# Substitutions in a minibinder against the putative monooxygenase YdhR

Target, putative monooxygenase YdhR: MKTLLQVDFPFDGPFGQEMANAMKDLAESIAKEPGLIWKVWTENPATNEAGGIYLFEDSDSADKYLEMHTARLKSFGVPAVNAKVFKVNEALTKIDHGPV

Starting binder: SLGGRETRLLRERLRTYREILENVDAFEPHFYRTAILIWASRLEASVERAAAHEGGFTEEIRRRHLALIREMDENPRDPARALRLVRRMLRLV

Predicted complex (target, then binder):
Amino acid sequence: MKTLLQVDFPFDGPFGQEMANAMKDLAESIAKEPGLIWKVWTENPATNEAGGIYLFEDSDSADKYLEMHTARLKSFGVPAVNAKVFKVNEALTKIDHGPV
Amino acid sequence: SLGGRETRLLRERLRTYREILENVDAFEPHFYRTAILIWASRLEASVERAAAHEGGFTEEIRRRHLALIREMDENPRDPARALRLVRRMLRLV
């Protein structure tokens, strides 16, 4: 069953194009993550937060990624990672044109 | 120790990054490369702010810090090298 992963964390920047430049290699690696369908990279410079919304093929792929990614974010100096894992209601999502 | 606010903030950031590098596990090469690039950007901004606002933070100190940051940015695959450069920057502050 397709699984949505929501992640956010405190982040002191950089944001925007500077973030994109610095994280390009990481984004390319994430694109190859087993079971990943897509990711939306999110940021909020007003609150000093960054994160991502991910769609995975199944909950096992999402859970394995989350465990690894939380550890690497903490090694980067992120003090805490907020994450939630959801099943997708595909019927409702398709009515609203969500890419599931 | 230099008394300006921006110089004290730069010193604090350098100490934070030193602690991260001293305790970083080598999880994946592209991730600590990403970490080095992010922190280089943050440190550059802090050096420019200290230089802009504080008379004790001279142009020579600015140039020395920026040179070390650029050296770190050019070798992002080596966290041990980044750590040595951060320690050198702390001695300049």
């Amino acid at each position: 069953m397709k699984t949505l992963l929501q992640v956010d964390f405190p982040f002191d920047g950089p944001f925007g194009q500077e973030m994109a430049n610095a994280m390009k290699d990481l984004a390319e690696s994430i694109a190859k993550e087993p079971g990943l369908i897509w990711k939306v990279w999110t940021e909020n410079p007003a609150t000093n937060e960054a994160g991502g919304i991910y769609l995975f093929e199944d909950s096992d792929s999402a859970d394995k990624y989350l465990e690894m990614h939380t550890a690497r974010l903490k090694s980067f100096g992120v003090p805490a990672v907020n994450a939630k894992v959801f099943k997708v209601n595909e019927a409702l999502t398709k009515i609203d044109h969500g890419p599931v | 120790s230099l008394g300006g606010r921006e110089t004290r903030l730069l010193r604090e950031r350098l100490r934070t990054y030193r602690e991260i590098l001293e305790n970083v596990d080598a999880f994946e090469p592209h991730f600590y490369r990403t970490a080095i690039l992010i922190w280089a950007s943050r440190l550059e901004a802090s050096v420019e702010r200290a230089a802009a606002h504080e008379g004790g933070f001279t142009e020579e100190i600015r140039r020395r810090h920026l040179a070390l940051i650029r050296e770190m940015d050019e070798n992002p695959r080596d966290p041990a090298r980044a750590l040595r450069l951060v320690r050198r920057m702390l001695r300049l502050v």

All structures and effects on binding described here are computed, not measured.

## Trial 1: R33K/R42Y

R33K/R42Y ranks worse than the starting design. In that design, binder Arg33 forms a salt bridge with target Asp25, while binder Arg42 lies against the target loop at Asp12 and Gly13 and hydrogen-bonds to the Gly13 backbone. The variant cannot be placed reliably on the target. Lysine's shorter reach or tyrosine's rigid ring may disturb these polar contacts.

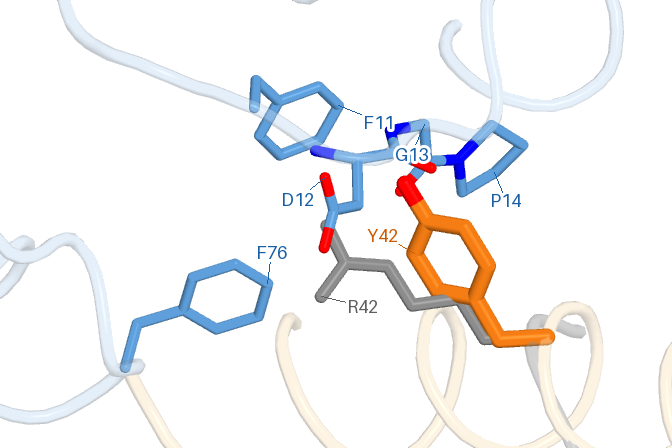
R42Y overlaid on the earlier pose, with the old side chain gray, the new one orange and target residues, including Asp12 and Gly13, blue. Only one of the repeated predictions is pictured each time, with dashes for its possible hydrogen bonds; only those that persist from model to model count as bonds in the text.

## Trial 2: T34S/L37F

T34S/L37F comes out far behind the starting design in the prediction. On the binder's second helix, Thr34 originally grazes target Ala22, Met23 and Leu26, and binder Leu37 rests on Ala22. The variant's binding mode is uncertain. Serine removes a methyl group beside this nonpolar patch and phenylalanine adds bulk, so either could spoil the fit.

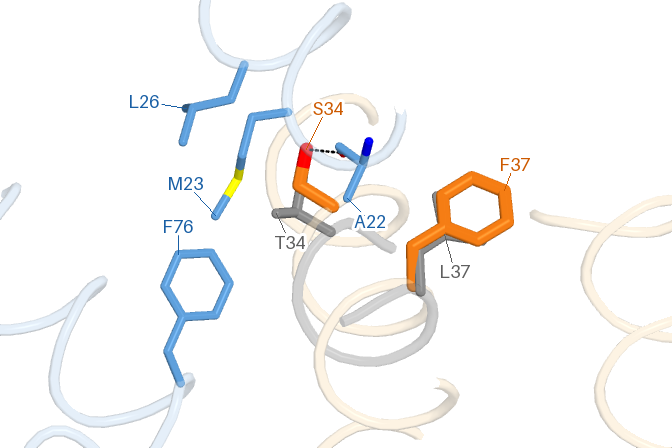
T34S/L37F beside target Ala22, Met23, Leu26 and Phe76.

## Trial 3: F31Y/R33A

F31Y/R33A is predicted to weaken binding greatly. Phe31, in a binder loop, starts out nestled among target Leu26, Arg72 and Phe76. Tyrosine would bring a hydroxyl into this largely nonpolar site, and alanine cannot replace the salt bridge from binder Arg33 to target Asp25. Both are plausible costs, though no dependable model of the complex emerges.

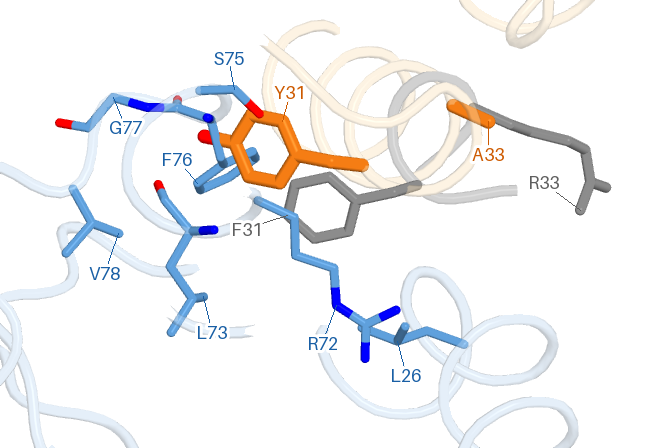
F31Y/R33A overlaid on the earlier pose, near target Leu26, Arg72 and Phe76.

## Trial 4: I38M/S41H

I38M/S41H ranks worse than the starting design. Binder Ile38 sits in a hydrophobic cluster of target Phe11, Pro14, Ala22, Met23 and Phe76, and binder Ser41, a helical turn away, touches Pro14. The variant has no well-defined placement. Flexible methionine may fill the cluster less neatly, or histidine may crowd the proline.

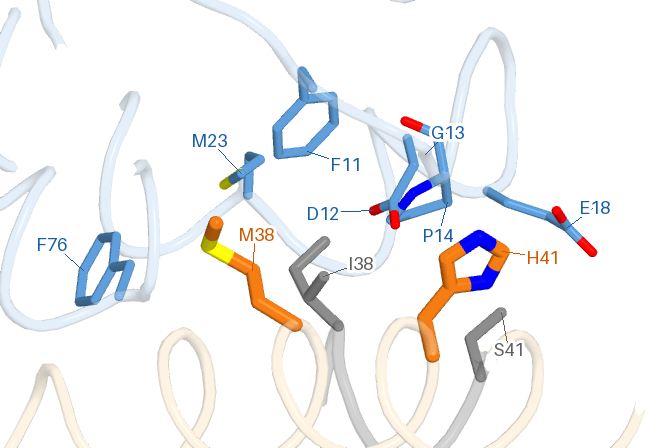
I38M/S41H with target Phe11, Pro14, Glu18 and Met23.

## Trial 5: F31R/A35F

With F31R/A35F, the design falls far behind in the prediction. Binder Phe31 and Ala35 both contact target Phe76 in the starting design. Arginine puts a charge into that hydrophobic contact, near the like charge of target Arg72, while phenylalanine needs much more room than alanine. These explanations are tentative because the variant's position is unresolved.

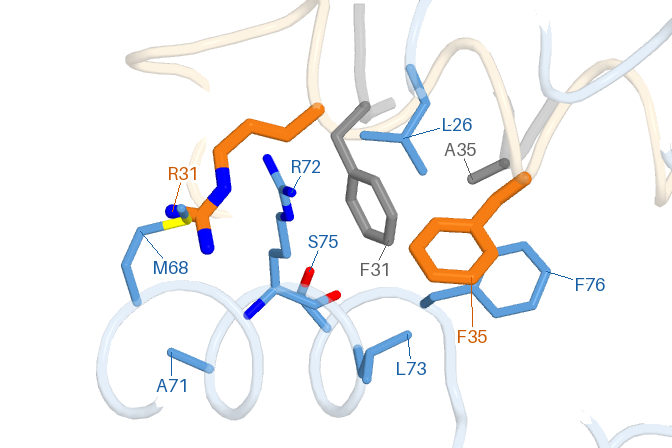
F31R/A35F overlaid on the earlier pose, with target Leu26, Arg72 and Phe76.

## Trial 6: F31I/I38N

F31I/I38N ranks far worse than the starting design. No reliable complex is obtained. Asparagine at binder position 38 would place a polar amide among target Phe11, Met23 and Phe76, probably without hydrogen-bond partners. Isoleucine keeps binder position 31 hydrophobic, but its shape may fit poorly between target Leu26 and Phe76.

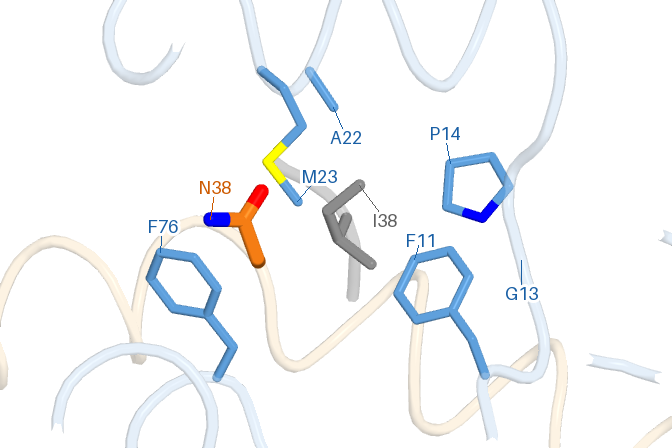
I38N among target Phe11, Pro14, Met23 and Phe76.

## Trial 7: I38L/R77D

I38L/R77D is predicted to weaken binding sharply. Binder Arg77 lies in a loop without lasting target contact, so suspicion falls on the loss of binder Ile38 from the hydrophobic cluster, where even leucine's different branching might matter. The variant's placement is uncertain, however, and an indirect effect of the charge reversal cannot be excluded.

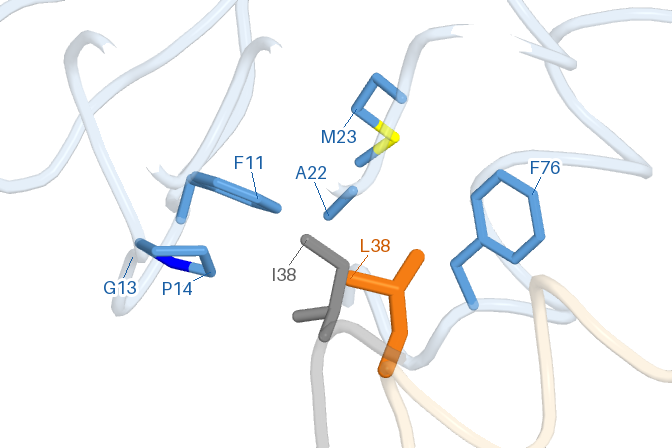
I38L facing target Phe11, Pro14, Ala22 and Met23.

## Trial 8: I38M/W39V

I38M/W39V comes out behind in the prediction. Binder Trp39 originally lies against target Phe76, and valine offers that ring much less surface. Methionine again replaces binder Ile38 next door, and without a trustworthy model of the complex, neither substitution can be singled out.

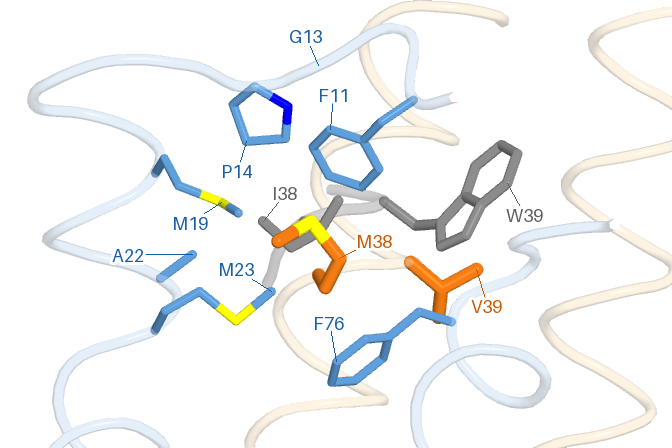
I38M/W39V near target Phe11, Met23 and Phe76.

## Trial 9: R42N/I61A

R42N/I61A ranks about level with the starting design, which remains the best design so far. Binder Asn42 only brushes target Asp12, Gly13 and Pro14 and lacks arginine's backbone hydrogen bond, while binder position 61 stays out of contact. Binder Phe31 shifts from target Arg72 to Ser75, and binder Ile38 leaves target Ala22. Arginine therefore appears dispensable at position 42.

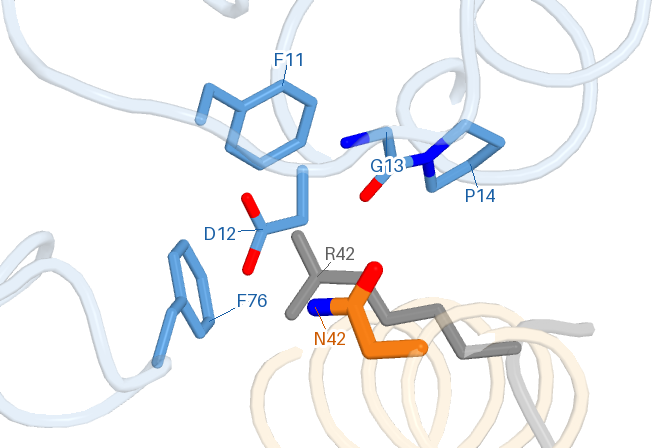
R42N beside target Asp12, Gly13 and Pro14.

## Trial 10: F27I/F31L

F27I/F31L is predicted to strengthen binding, and both substitutions are carried forward. Binder Phe27 makes no sustained contact, whereas Ile27 meets target Ser75 and Phe76. Binder Leu31 keeps the contacts with target Leu26 and Phe76 and exchanges Arg72 for Asp25.

New hydrogen bonds join the binder's Ala26 backbone to target Ser75, and binder Arg33 and Thr34 to the backbones of target Asn21 and Ala22, respectively. Packing is lost between binder Ile38 and target Ala22, and between binder Arg42 and target Asp12. The smaller aliphatic pair may let the loop and adjoining helix settle more favorably, though their separate contributions are unknown.

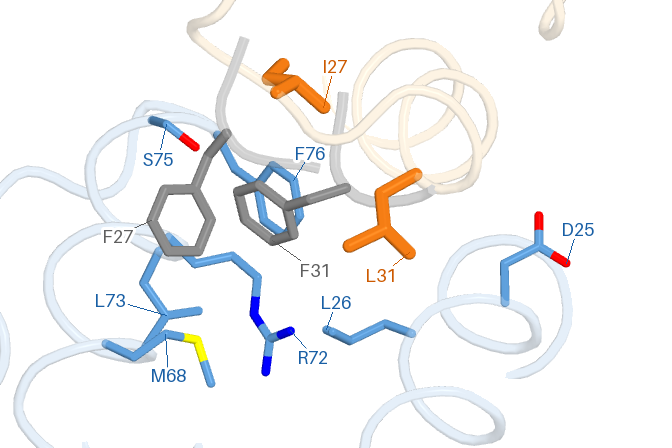
F27I/F31L with target Asp25, Leu26, Ser75 and Phe76.

## Trial 11: R42Q/D73R

R42Q/D73R ranks far better than the trial 10 design, and both substitutions join the best design so far. Beforehand, binder Arg42 touches target Phe11 and forms a salt bridge with Asp12. Gln42 instead lies against Asp12 and hydrogen-bonds to the target's Gly13 backbone, a natural role for an amide.

On the binder's third helix, Arg73 forms a salt bridge with target Glu18, replacing an aspartate that had no stable contact and might have repelled it. Either substitution or both could drive the gain. It comes despite three lost contacts, from binder Ala26, Ile27 and Glu28 to target Ser75, Phe76 and Arg72, respectively.

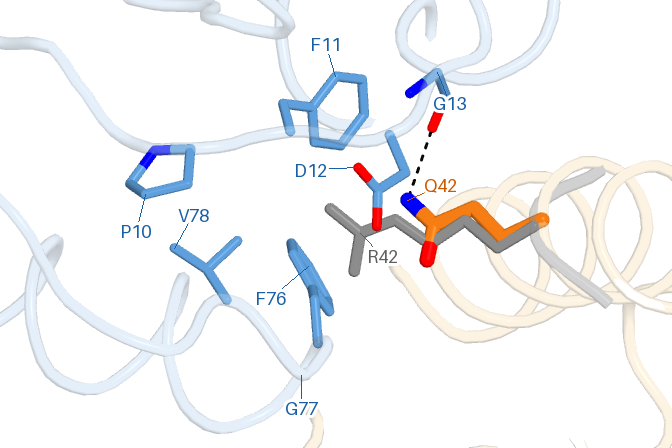
R42Q beside target Phe11, Asp12 and Gly13.

## Trial 12: Y17F/A35M

Y17F/A35M ranks worse than the best design so far, now that of trial 11. Binder Tyr17 skims target Phe76, a contact that Phe17 does not maintain. Binder Met35 touches Phe76 as alanine did, but neighboring Thr34 loses its hold on the ring. The longer side chain may disturb close packing there, although the missing tyrosine hydroxyl could also contribute.

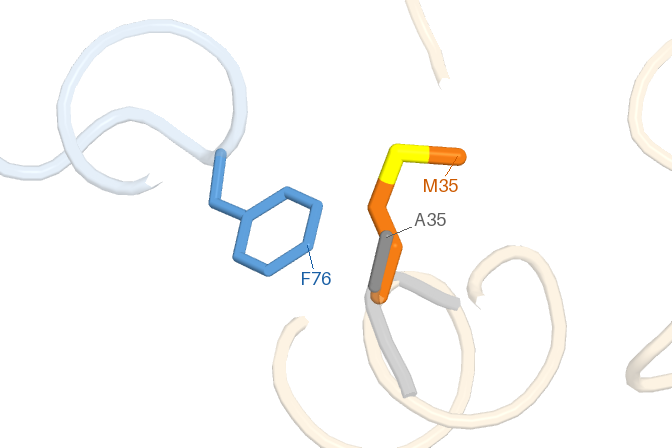
A35M next to target Phe76.

## Trial 13: H30Y/R73Y

H30Y/R73Y leaves predicted binding essentially unchanged and is not retained. Binder Tyr30 preserves histidine's hydrogen bond to target Ser29 and adds packing there, while binder Leu31 gains contact with target Arg72. Binder Tyr73 only grazes target Glu18, so that salt bridge disappears, as does the one between binder Arg33 and target Asp25. The added packing may offset these losses, or the bridges may contribute only modestly.

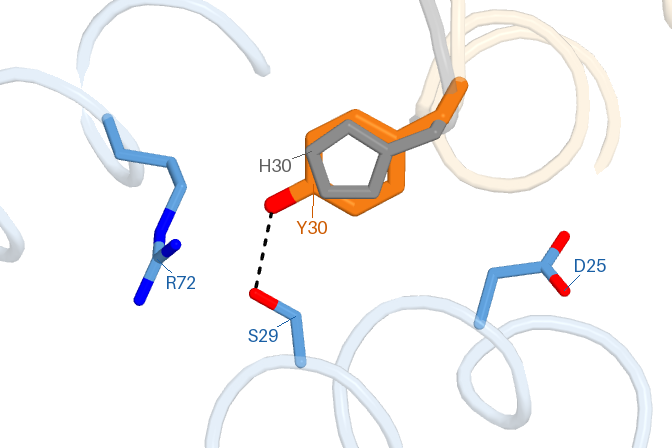
H30Y with target Asp25, Ser29 and Arg72.

## Trial 14: R13L/R73D

R13L/R73D comes out far behind in the prediction. Binder Arg13 and Arg73 form salt bridges with target Asp12 and Glu18, respectively, and neither replacement engages the target. Binder Arg33 also loses its bonds to target Asn21 and Asp25. New contacts, including a salt bridge from binder Glu28 to target Arg72, do not compensate. A more negative binder probably suits this acidic surface poorly.

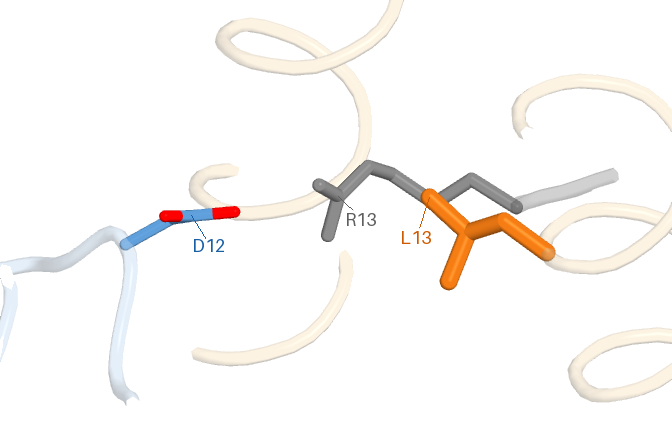
R13L near target Asp12.

## Trial 15: L31V/L37M

L31V/L37M is predicted to weaken binding substantially. Binder Val31 keeps target Phe76 but trades Asp25 and Leu26 for Arg72, whereas binder Met37 rests on target Ala22 as leucine did. Despite some new packing elsewhere, binder Arg33 and Thr34 lose their hydrogen bonds to target Asn21 and Ala22. The shorter, β-branched valine may shift the start of the helix, though methionine could share the blame.

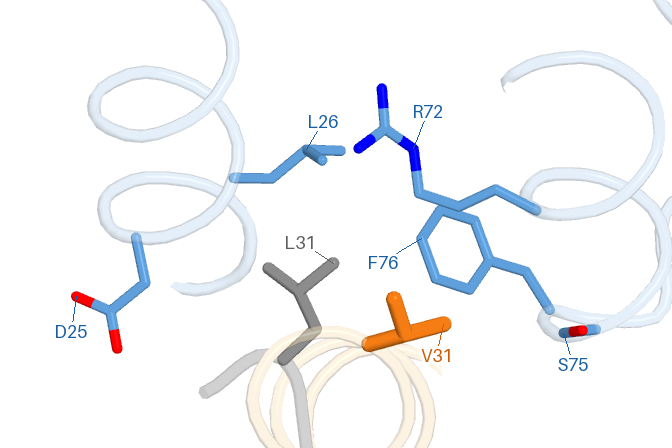
L31V among target Asp25, Leu26, Arg72 and Phe76.

## Trial 16: A35T/I38P

A35T/I38P ranks far worse than the best design so far. In that design, binder Ala35 touches target Phe76, and binder Ile38 contacts target Phe11, Pro14 and Met23. The variant finds no convincing position. Proline lacks a backbone amide hydrogen and probably distorts the helix, while threonine adds polarity and branching beside the Phe76 ring.

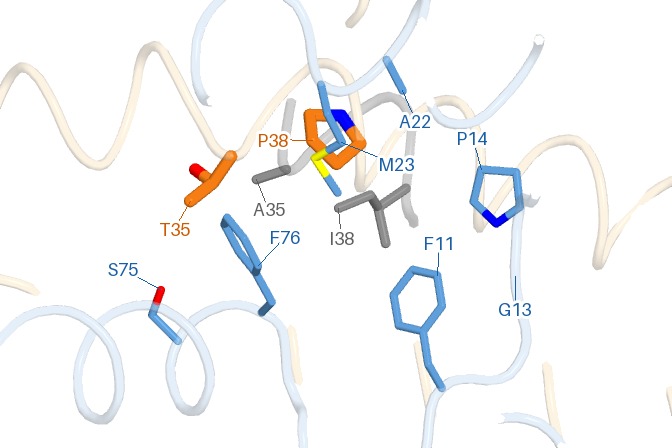
A35T/I38P with target Phe11, Pro14, Met23 and Phe76.

## Trial 17: T34Y/R73Y

The prediction puts T34Y/R73Y far behind. Binder Thr34 hydrogen-bonds to the target's Ala22 backbone and fits against Ala22, Met23 and Phe76, a space probably too tight for tyrosine. The variant's contacts cannot be assigned reliably. R73Y removes the charge paired with target Glu18 but is tolerated alongside H30Y in trial 13, making T34Y the likelier cause.

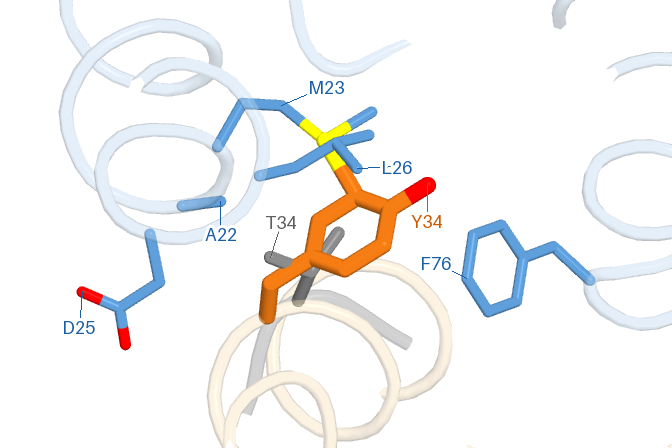
T34Y beside target Ala22, Met23, Leu26 and Phe76.

## Trial 18: I27T/R33K

I27T/R33K is predicted to weaken binding greatly. Binder Lys33 keeps the salt bridge to target Asp25 but lacks arginine's hydrogen bonds to the side chain and backbone of Asn21. Binder Thr27 loses isoleucine's light contact with target Ser75 and Phe76. Binder Leu31 also moves from target Asp25 and Leu26 to Arg72, and binder Thr34 loses its hydrogen bond. Charge alone may be insufficient at position 33, although I27T confounds that inference.

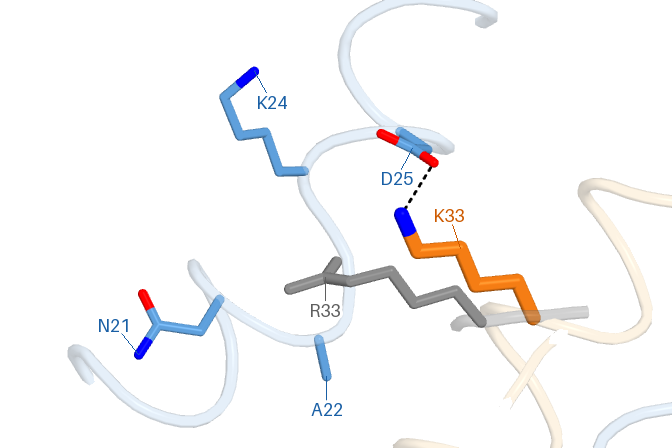
R33K with target Asn21, Ala22 and Asp25.

## Trial 19: S41F/Q42F

S41F/Q42F ranks far worse than the best design so far. Both rings find contacts: binder Phe41 with target Gly13, Pro14 and Glu18, and binder Phe42 with target Phe11, Asp12, Gly77 and Val78. However, the hydrogen bonds from binder Ser41 to target Glu18 and from binder Gln42 to target Gly13 vanish, along with the salt bridges of binder Arg13 and Arg33. Even with gains elsewhere, nonpolar bulk appears to be a poor exchange for these polar interactions.

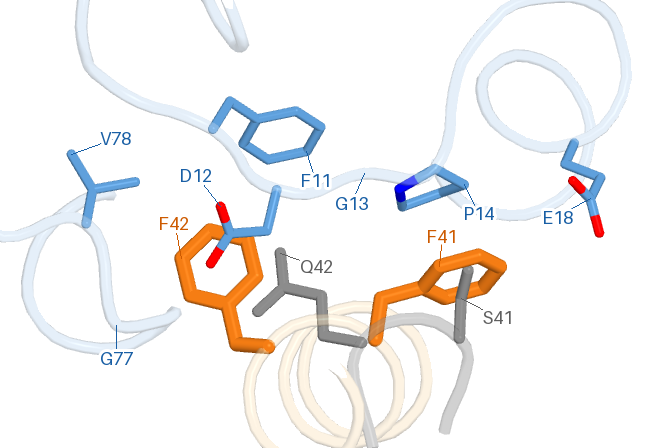
S41F/Q42F against target Phe11, Asp12, Gly13, Pro14 and Glu18.

## Final design: F27I/F31L/R42Q/D73R

The best design overall is that of trial 11, which carries F27I/F31L/R42Q/D73R. It ranks far better than the starting design, and its interface is predicted with confidence.

Final sequence: SLGGRETRLLRERLRTYREILENVDAIEPHLYRTAILIWASQLEASVERAAAHEGGFTEEIRRRHLALIREMRENPRDPARALRLVRRMLRLV

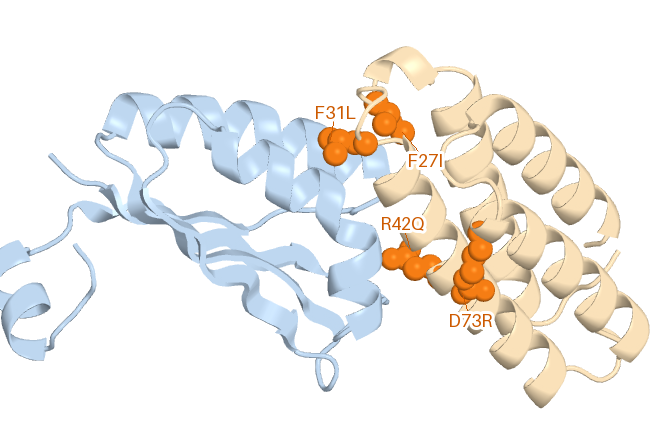
The final complex, with the target pale blue, the binder pale orange and the side chains that differ from the start as orange spheres.

## What the predictions favor against YdhR

The predictions favor a closely fitted hydrophobic center built on the binder's second helix and preceding loop. Binder Ile38 meets target Phe11, Pro14 and Met23, and binder Leu37 covers target Ala22. Binder Leu31, Thr34, Ala35 and Trp39 surround target Phe76, with leucine preferred at 31, small side chains at 34 and 35, and a large aromatic one at 39.

Around this center, they favor hydrogen bonding and positive charge. Binder Gln42 bonds to the target's Gly13 backbone, binder Ser41 to target Glu18, and histidine or tyrosine at binder position 30 to target Ser29. Binder Arg13, Arg73 and Arg33 pair with target Asp12, Glu18 and Asp25, respectively, and Arg33 also bonds to target Asn21.

Because every trial pairs two substitutions, preferences at single positions remain inferences. The rankings argue against replacing binder Ile38, even conservatively, enlarging positions 34, 35 or 37, and placing polar or β-branched residues at 31. They also disfavor aromatic rings at 41 and 42, lysine or alanine at 33, and a more negative binder surface opposite the target's acidic residues.